Q: The target is a BTB domain-containing protein from Fusarium: MQKAQKAGQFTDFALLCKGKKIPVHEIIICAQSKVFNAACTSDFKVTRSGVYDLREYPLELVEMMADYFYVGHYDNPIRVASKLSLSMHSSMLALADKYDIQGLIRQAIDLYIRRLKHKKATKRLID

The starting design is a 90-residue minibinder: MSEEEELEEELKEMLSVLKFIARRLEKNGDDGDLKKLFRPLLDEFMEEVEEVDLDDVEVEVMSNDKNVTYVFVFNNGKGEYKLTFRFRLD

Structure prediction before any mutation:
């Protein structure tokens, strides 16, 4: 599904962030978020436009959320190479909470804890 | 920002996440996966507190058949902070 999403194939919804439209599939997004599900299945004008506005968030954070929806995690080898910080994980928690994405809430907390442990282990080796 | 200020901000963030977990568990009942994350985060927090040598941290634990309540009282020279977590056991 992520290959189809990246190619814009059969997409019927989009996340708008920082001037970029991220094409998505409603069935993938709305199955995992009660907030997006309500937007996708209601008669609100946002639903009819096929776009959900996330302009207040950093683009990377929105892209990480999209990865979660499609692949089941946002901590992939490419993003790990950029060294996700504690603040990135806590920002994901806030985003996941706002849009009620239960699995993402748990993953963000789990990755936050793992980052804490790694930071302490690295500090001990340097000291 | 001093090393002490950085640690204080980390502690505040960890407490914020702990408070978040507690509130979600209270509202959502038994979320087993989320419940499993509380203790590891609490352990990391307590280790960090001991590393900074915050003698003014008080922890009170109260429990009954249905709930466990944690009350943390912090004094860090800038003021007093009080955090209360309540978890359902059922």
């Amino acid at each position: 599904m992520q290959k189809a999403q990246k190619a814009g194939q059969f997409t019927d919804f989009a996340l708008l962030c920082k001037g970029k439209k991220i094409p998505v599939h409603e069935i993938i997004i709305c199955a995992q978020s009660k907030v997006f599900n309500a937007a996708c299945t209601s008669d609100f004008k946002v639903t009819r436009s096929g776009v959900y506005d996330l302009r207040e968030y950093p683009l990377e954070l929105v892209e990480m959320m999209a990865d979660y929806f499609y692949v089941g995690h946002y901590d992939n080898p490419i993003r790990v190479a950029s060294k996700l910080s504690l603040s990135m994980h806590s920002s994901m928690l806030a985003l996941a909470d706002k849009y009620d994405i239960q699995g993402l809430i748990r993953q963000a907390i789990d990755l936050y804890i793992r980052r804490l442990k790694h930071k302490k282990a690295t500090k001990r080796l340097i000291d | 920002m001093s090393e002490e200020e950085e640690l204080e901000e980390e502690l505040k963030e960890m407490l914020s996440v702990l408070k978040f977990i507690a509130r979600r568990l209270e509202k959502n009942g038994d979320d087993g996966d989320l419940k499993k994350l509380f203790r590891p985060l609490l352990d990391e927090f307590m280790e960090e507190v001991e590393e900074v040598d915050l003698d003014d941290v008080e922890v009170e634990v109260m429990s009954n058949d249905k709930n466990v309540t944690y009350v943390f009282v912090f004094n860090n020279g800038k003021g007093e902070y009080k955090l209360t977590f309540r978890f359902r056991l059922d």

How does it sit on the target?

A: Every structure and effect here is a prediction, and none rests on measured binding. The binder lays two helices on a helical face of the target. Its Met14, Val17, Phe20, Ile21, Leu37 and Leu41 cover a hydrophobic patch that includes target Leu93, Ile109, Tyr112, Ile113 and Leu116. Around the edge, binder Arg24 pairs with target Asp97 and Asp100, while acidic binder residues meet the target's lysines and arginines.

Q: In the binder's first helix, Glu13 hydrogen-bonds to target Ser90 and Tyr112. What does Glu13Gln do?

A: Computed binding stays about level, so the starting design stands. Glutamine keeps the bond to Tyr112 and bonds to target Ser87 instead of Ser90, apparently an even trade.

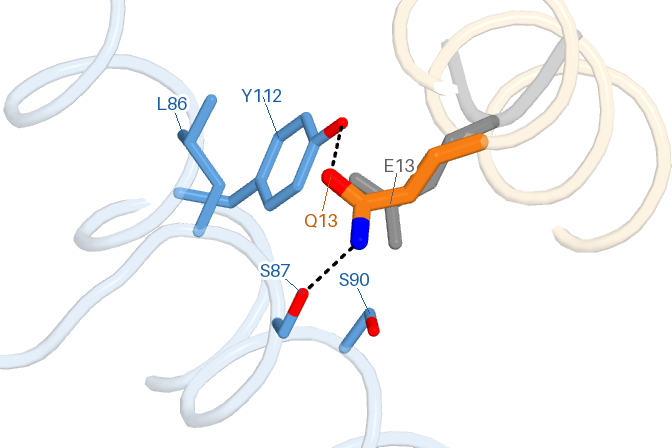
Glu13Gln, with the old side chain gray, the new one orange, and target Leu86, Ser87, Ser90 and Tyr112 blue. Only one of the repeated predictions is pictured each time, with dashes for its possible hydrogen bonds; the description keeps to bonds found in a majority of the models.

Q: Glu44, in the second helix, lies against target Lys117 and forms a salt bridge with Lys120. What about Glu44Leu?

A: The predicted effect is positive, making this the best design so far. Leucine touches target Leu116 and Lys117, probably extending the hydrophobic interface enough to outweigh the lost charge pair.

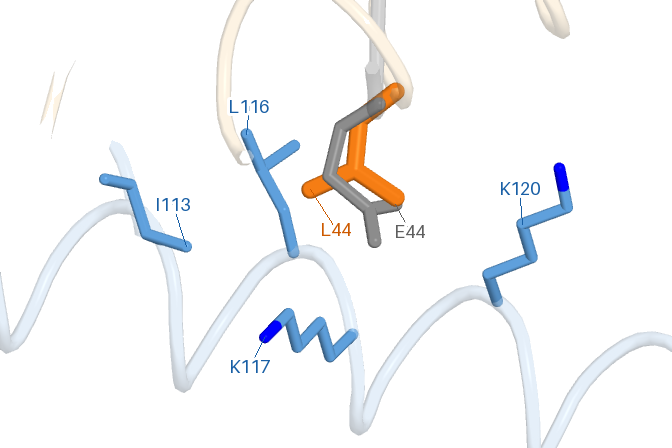
Glu44Leu beside target Ile113, Leu116, Lys117 and Lys120.

Q: Binder Phe20 touches target Leu93, Asp97, Ile105 and Ile109, while Pro40 only grazes Ile113 and Lys117. How does adding Phe20Ile/Pro40Glu fare?

A: Predicted affinity rises, and both mutations carry forward. Ile20 retains only Leu93 and Asp97, but nearby binder Arg23 now pairs with Asp97. Glu40 rests on Ile113 and pairs with Lys117. The new salt bridges may help, as may removing a proline from a helix, but neither mutation can be credited alone.

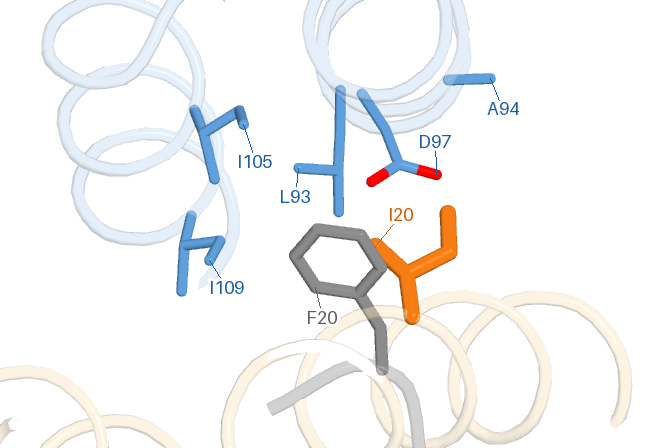
Phe20Ile among target Leu93, Asp97, Ile105 and Ile109.

Q: And Glu13Ser/Met14Phe/Arg23Glu/Glu40Pro? Glu13 touches target Leu86, Ser90 and Tyr112, Met14 lies on Tyr112 and Leu116, and the other two make those new salt bridges.

A: This variant is predicted to bind far worse and is dropped. Ser13 keeps only a bond to Tyr112, Phe14 retains methionine's partners, and positions 23 and 40 lose steady contact. Losing both salt bridges while putting an acid near target Asp97 is a plausible cause.

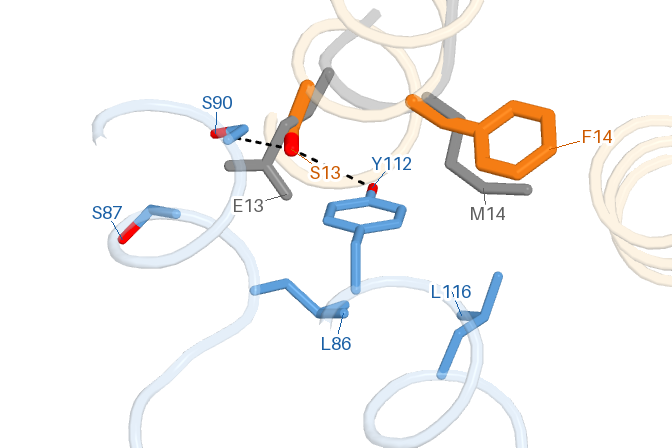
Glu13Ser and Met14Phe near target Leu86, Ser90, Tyr112 and Leu116.

Q: What does Glu13Gln do in the best design so far, where Glu13 still bonds to target Ser90 and Tyr112?

A: The predicted effect is neutral, and glutamate stays. Glutamine again bonds to target Ser87 and Tyr112, suggesting that this site needs no charge.

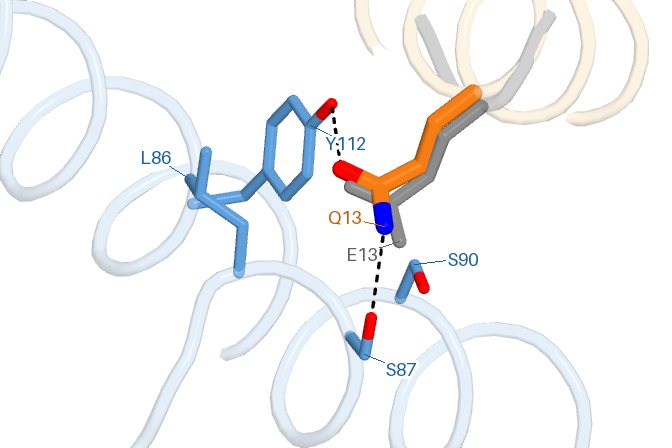
Glu13Gln beside target Ser87, Ser90 and Tyr112.

Q: What about Leu54Pro, in a binder loop with no lasting target contact?

A: Predicted affinity hardly moves, and the mutation is set aside. Proline does not engage the target either.

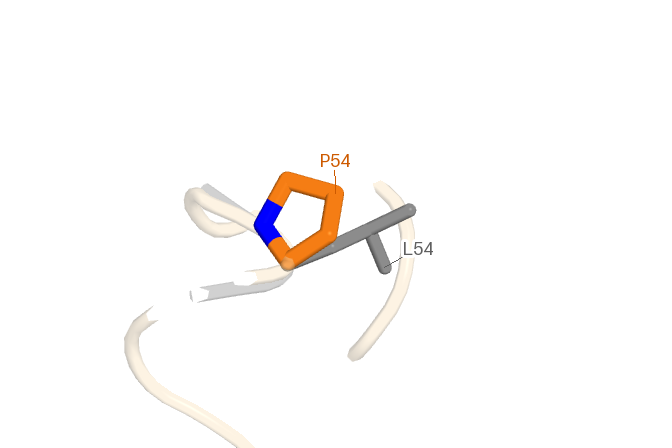
Leu54Pro, with no target residue close enough to show.

Q: Binder Ile20 touches target Leu93 and Asp97, and Glu40 meets Ile113 and Lys117. What comes of Ile20Leu/Glu40Phe?

A: Computed binding goes down, so neither is kept. Leu20 has the same partners, whereas Phe40 touches Lys117 without being able to pair with its charge. That loss is the likelier cause, though binder Arg24 also loses its bond to the target backbone at Asp97.

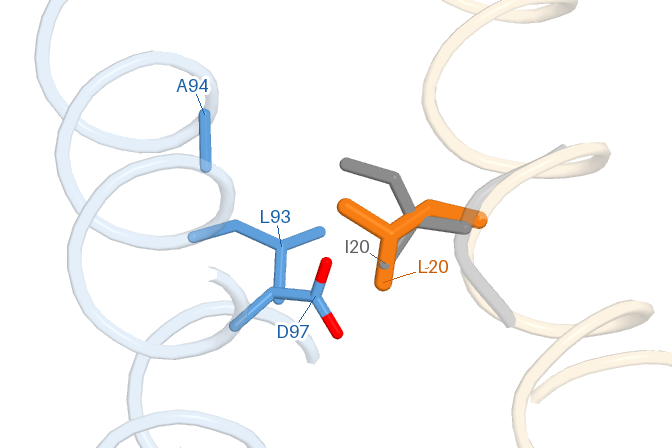
Ile20Leu against target Leu93, Ala94 and Asp97.

Q: How about Glu4Leu/Glu13Gln/Leu42Ala/Arg88Glu? Of these binder residues, only Glu13 steadily touches the target, at Leu86, Ser90 and Tyr112.

A: It is predicted to bind about as well, and nothing carries forward. Gln13 keeps those neighbors but hydrogen-bonds only to Tyr112. The others remain off the interface.

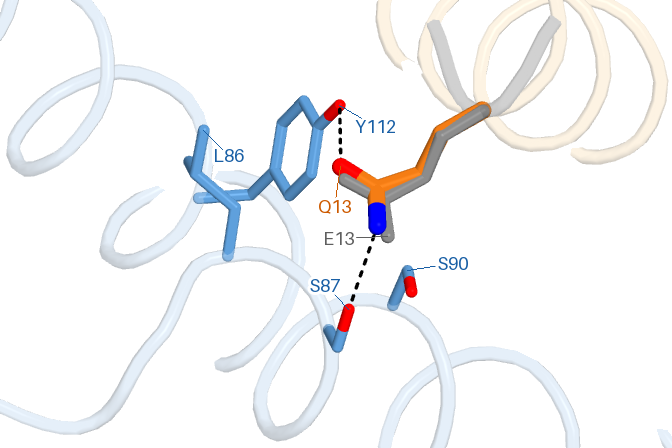
Glu13Gln with target Leu86, Ser90 and Tyr112.

Q: Binder Met14 rests on target Tyr112 and Leu116, and Leu41 on Tyr112 and Ile113. What happens with Met14Glu/Leu41Glu?

A: Computed binding is essentially unchanged, and the variant is not adopted. Glu14 keeps both partners, and Glu41 only Ile113. Charges beside a hydrophobic patch are usually costly, and the contacts do not explain this tolerance.

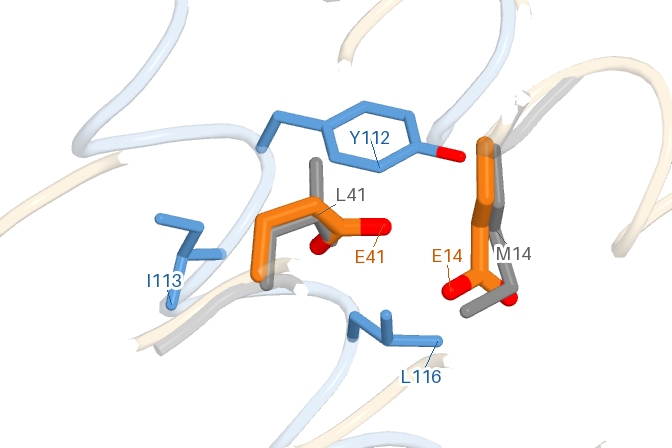
Met14Glu and Leu41Glu around target Tyr112, Ile113 and Leu116.

Q: Binder Glu10, Glu40 and Glu48 pair with target Lys119, Lys117 and Lys120 respectively, and Leu44 touches Leu116, Lys117 and Lys120. What of Glu10Trp/Glu40Tyr/Leu44Trp/Glu48Tyr?

A: Predicted affinity falls, and the variant is discarded. Trp10, Trp44 and Tyr48 reach target Leu125, and Tyr40 lies on Ile113 and Lys117. However, those salt bridges vanish and binder Glu13 loses Tyr112. Aromatic bulk seems a poor substitute for acids along this basic edge.

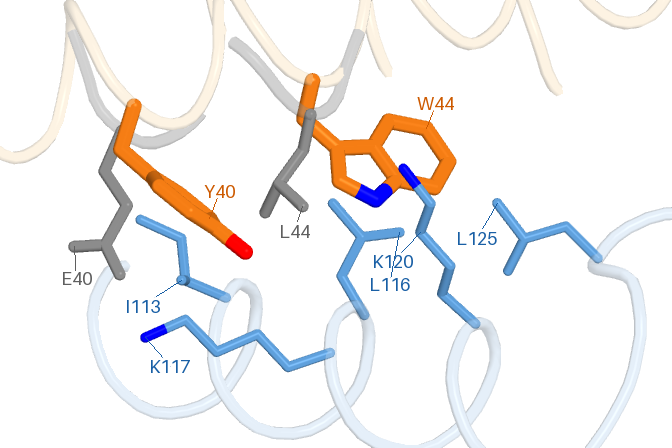
Leu44Trp and Glu40Tyr near target Ile113, Leu116, Lys117, Lys120 and Leu125.

Q: Binder Asn28, in the first helix, has no regular partner. What does Asn28Glu change?

A: Little in computed binding, so asparagine stays. Glu28 hydrogen-bonds to target Gln102 but sits near the negative Asp100, and the two effects may cancel.

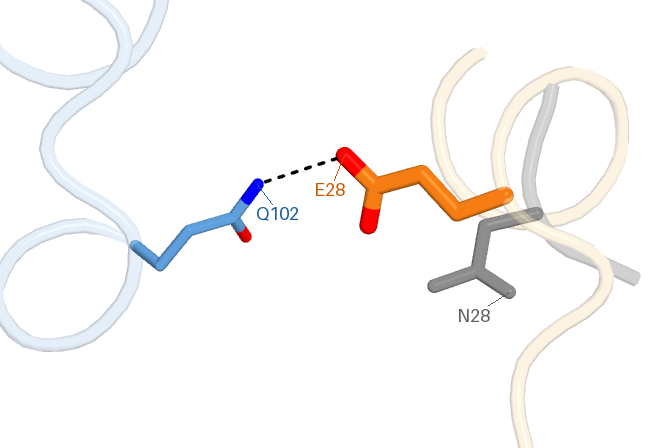
Asn28Glu beside target Gln102.

Q: And Val17Leu/Glu47Tyr, where valine touches target Leu93 and Tyr112 and glutamate pairs with Arg124?

A: Predicted affinity holds steady, and neither is retained. Leu17 adds target Ser90, while Tyr47 hydrogen-bonds to Arg124. Elsewhere, salt bridges form to target Lys119 and Lys120 and one to Arg106 breaks, so gains and losses may balance.

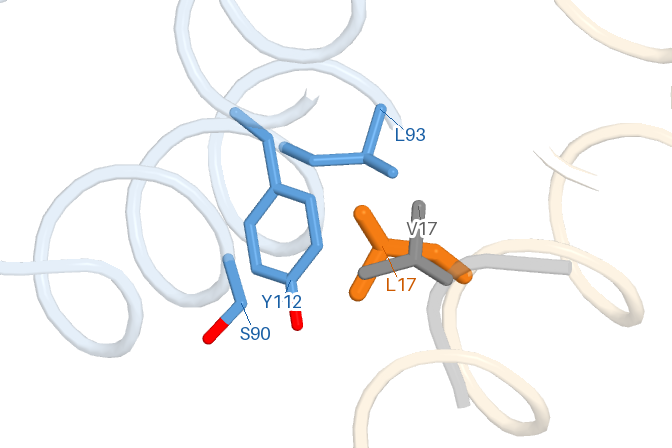
Val17Leu among target Ser90, Leu93 and Tyr112.

Q: What about Glu9Ala/Lys36Arg, at binder helix positions with no consistent target contact?

A: The predicted effect is negligible, leaving the best design so far in place. The new side chains also find no steady partner.

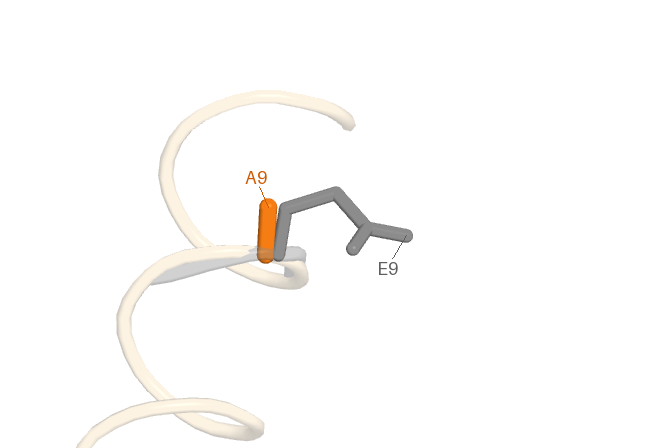
Glu9Ala, with no target residue within drawing range.

Q: Binder Glu10, Asp31 and Glu48 pair with target Lys119, Arg106 and Lys120 respectively, while Leu42 is off the interface. How does Glu10Asp/Asp31Pro/Leu42Ala/Glu48Val do?

A: Computed binding goes up, and this becomes the best design so far. Asp10 keeps the Lys119 bridge, Pro31 and Val48 merely brush target Gln102 and Lys120, and Ala42 stays clear. Binder Glu6 gains a bridge to Lys119, and Asp33 loses its bridge to Arg106. The binder backbone now hydrogen-bonds to Tyr112 at Met14 and to Arg106 at Gly32. Proline may settle the loop in a useful shape, but the mutations' contributions cannot be separated.

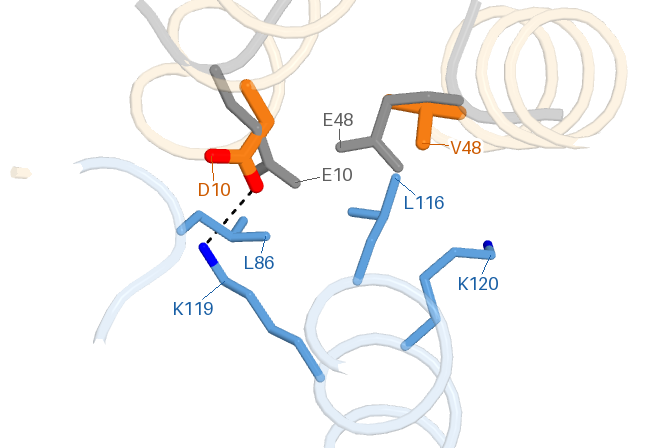
Glu10Asp and Glu48Val near target Leu116, Lys119 and Lys120.

Q: Here Glu13 touches target Leu86 and Ser87 and bonds to Ser90 and Tyr112. What does Glu13Gln do now?

A: It is predicted to bind much the same, so Glu13 remains. Glutamine keeps both bonds and adds one to Ser87, with no evident benefit.

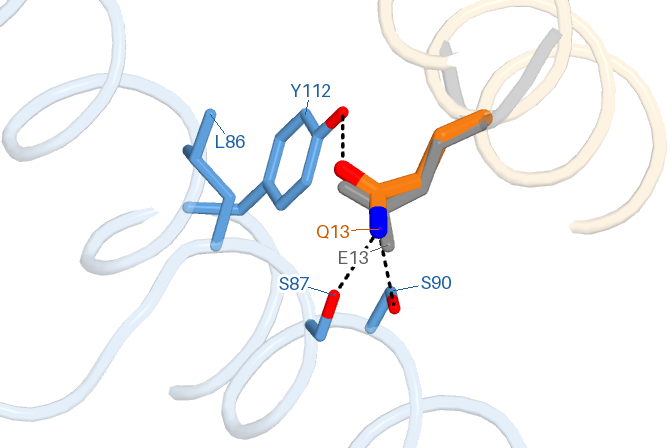
Glu13Gln among target Leu86, Ser87, Ser90 and Tyr112.

Q: Binder Leu37, in the second helix, sits against target Arg106, Ile109 and Ile113. What about Leu37Met?

A: Predicted affinity is about equal, and leucine is kept. Methionine touches target Ile109 and Asp110, perhaps covering the patch comparably from a shifted position.

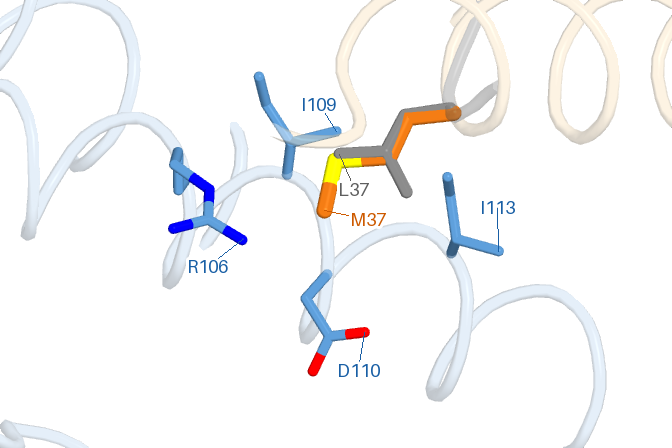
Leu37Met beside target Arg106, Ile109, Asp110 and Ile113.

Q: Which design is best overall?

A: The one carrying Glu10Asp/Phe20Ile/Asp31Pro/Pro40Glu/Leu42Ala/Glu44Leu/Glu48Val. It is predicted to bind far better than the start, and its interface is modelled with confidence.

Its sequence is: MSEEEELEEDLKEMLSVLKIIARRLEKNGDPGDLKKLFRELADLFMEVVEEVDLDDVEVEVMSNDKNVTYVFVFNNGKGEYKLTFRFRLD

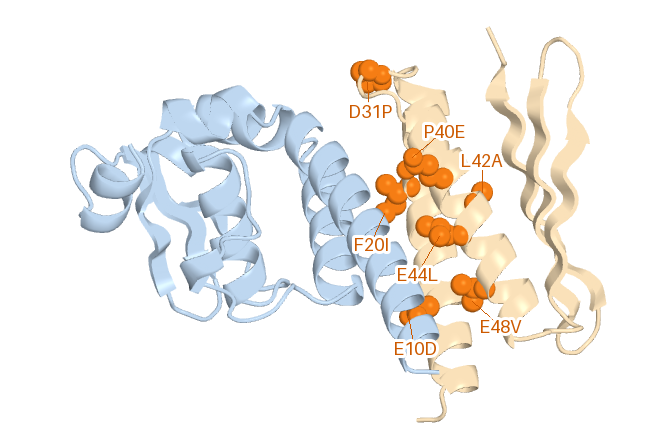
The final complex, with the target pale blue, the binder pale orange and side chains that differ from the start as orange spheres.

Q: What does this target want from a binder?

A: The predictions favor a largely aliphatic center, with binder positions 14, 17, 20, 21, 37, 41 and 44 covering the target patch from Leu93 to Leu116. Leucine at 44 is the only gain traced to a single mutation, while 14 and 41 tolerate even glutamate. Position 13 suits either glutamate or glutamine, hydrogen-bonding to target Tyr112 and the nearby serines.

Around that center, they favor complementary charges: binder arginines at 23 and 24 facing the target's Asp97 and Asp100, and acids at 6, 10, 47 and 51 facing its Lys119 and Lys120. Salt bridges from binder positions 31, 33 and 48 appear dispensable. Glu40 looks worth keeping, since every variant replacing it is predicted to bind worse, although it never changes alone and is not among the final design's steady contacts. The combined variants also argue against an acid at 23, a return to proline at 40, and trading the acidic rim for large aromatic rings.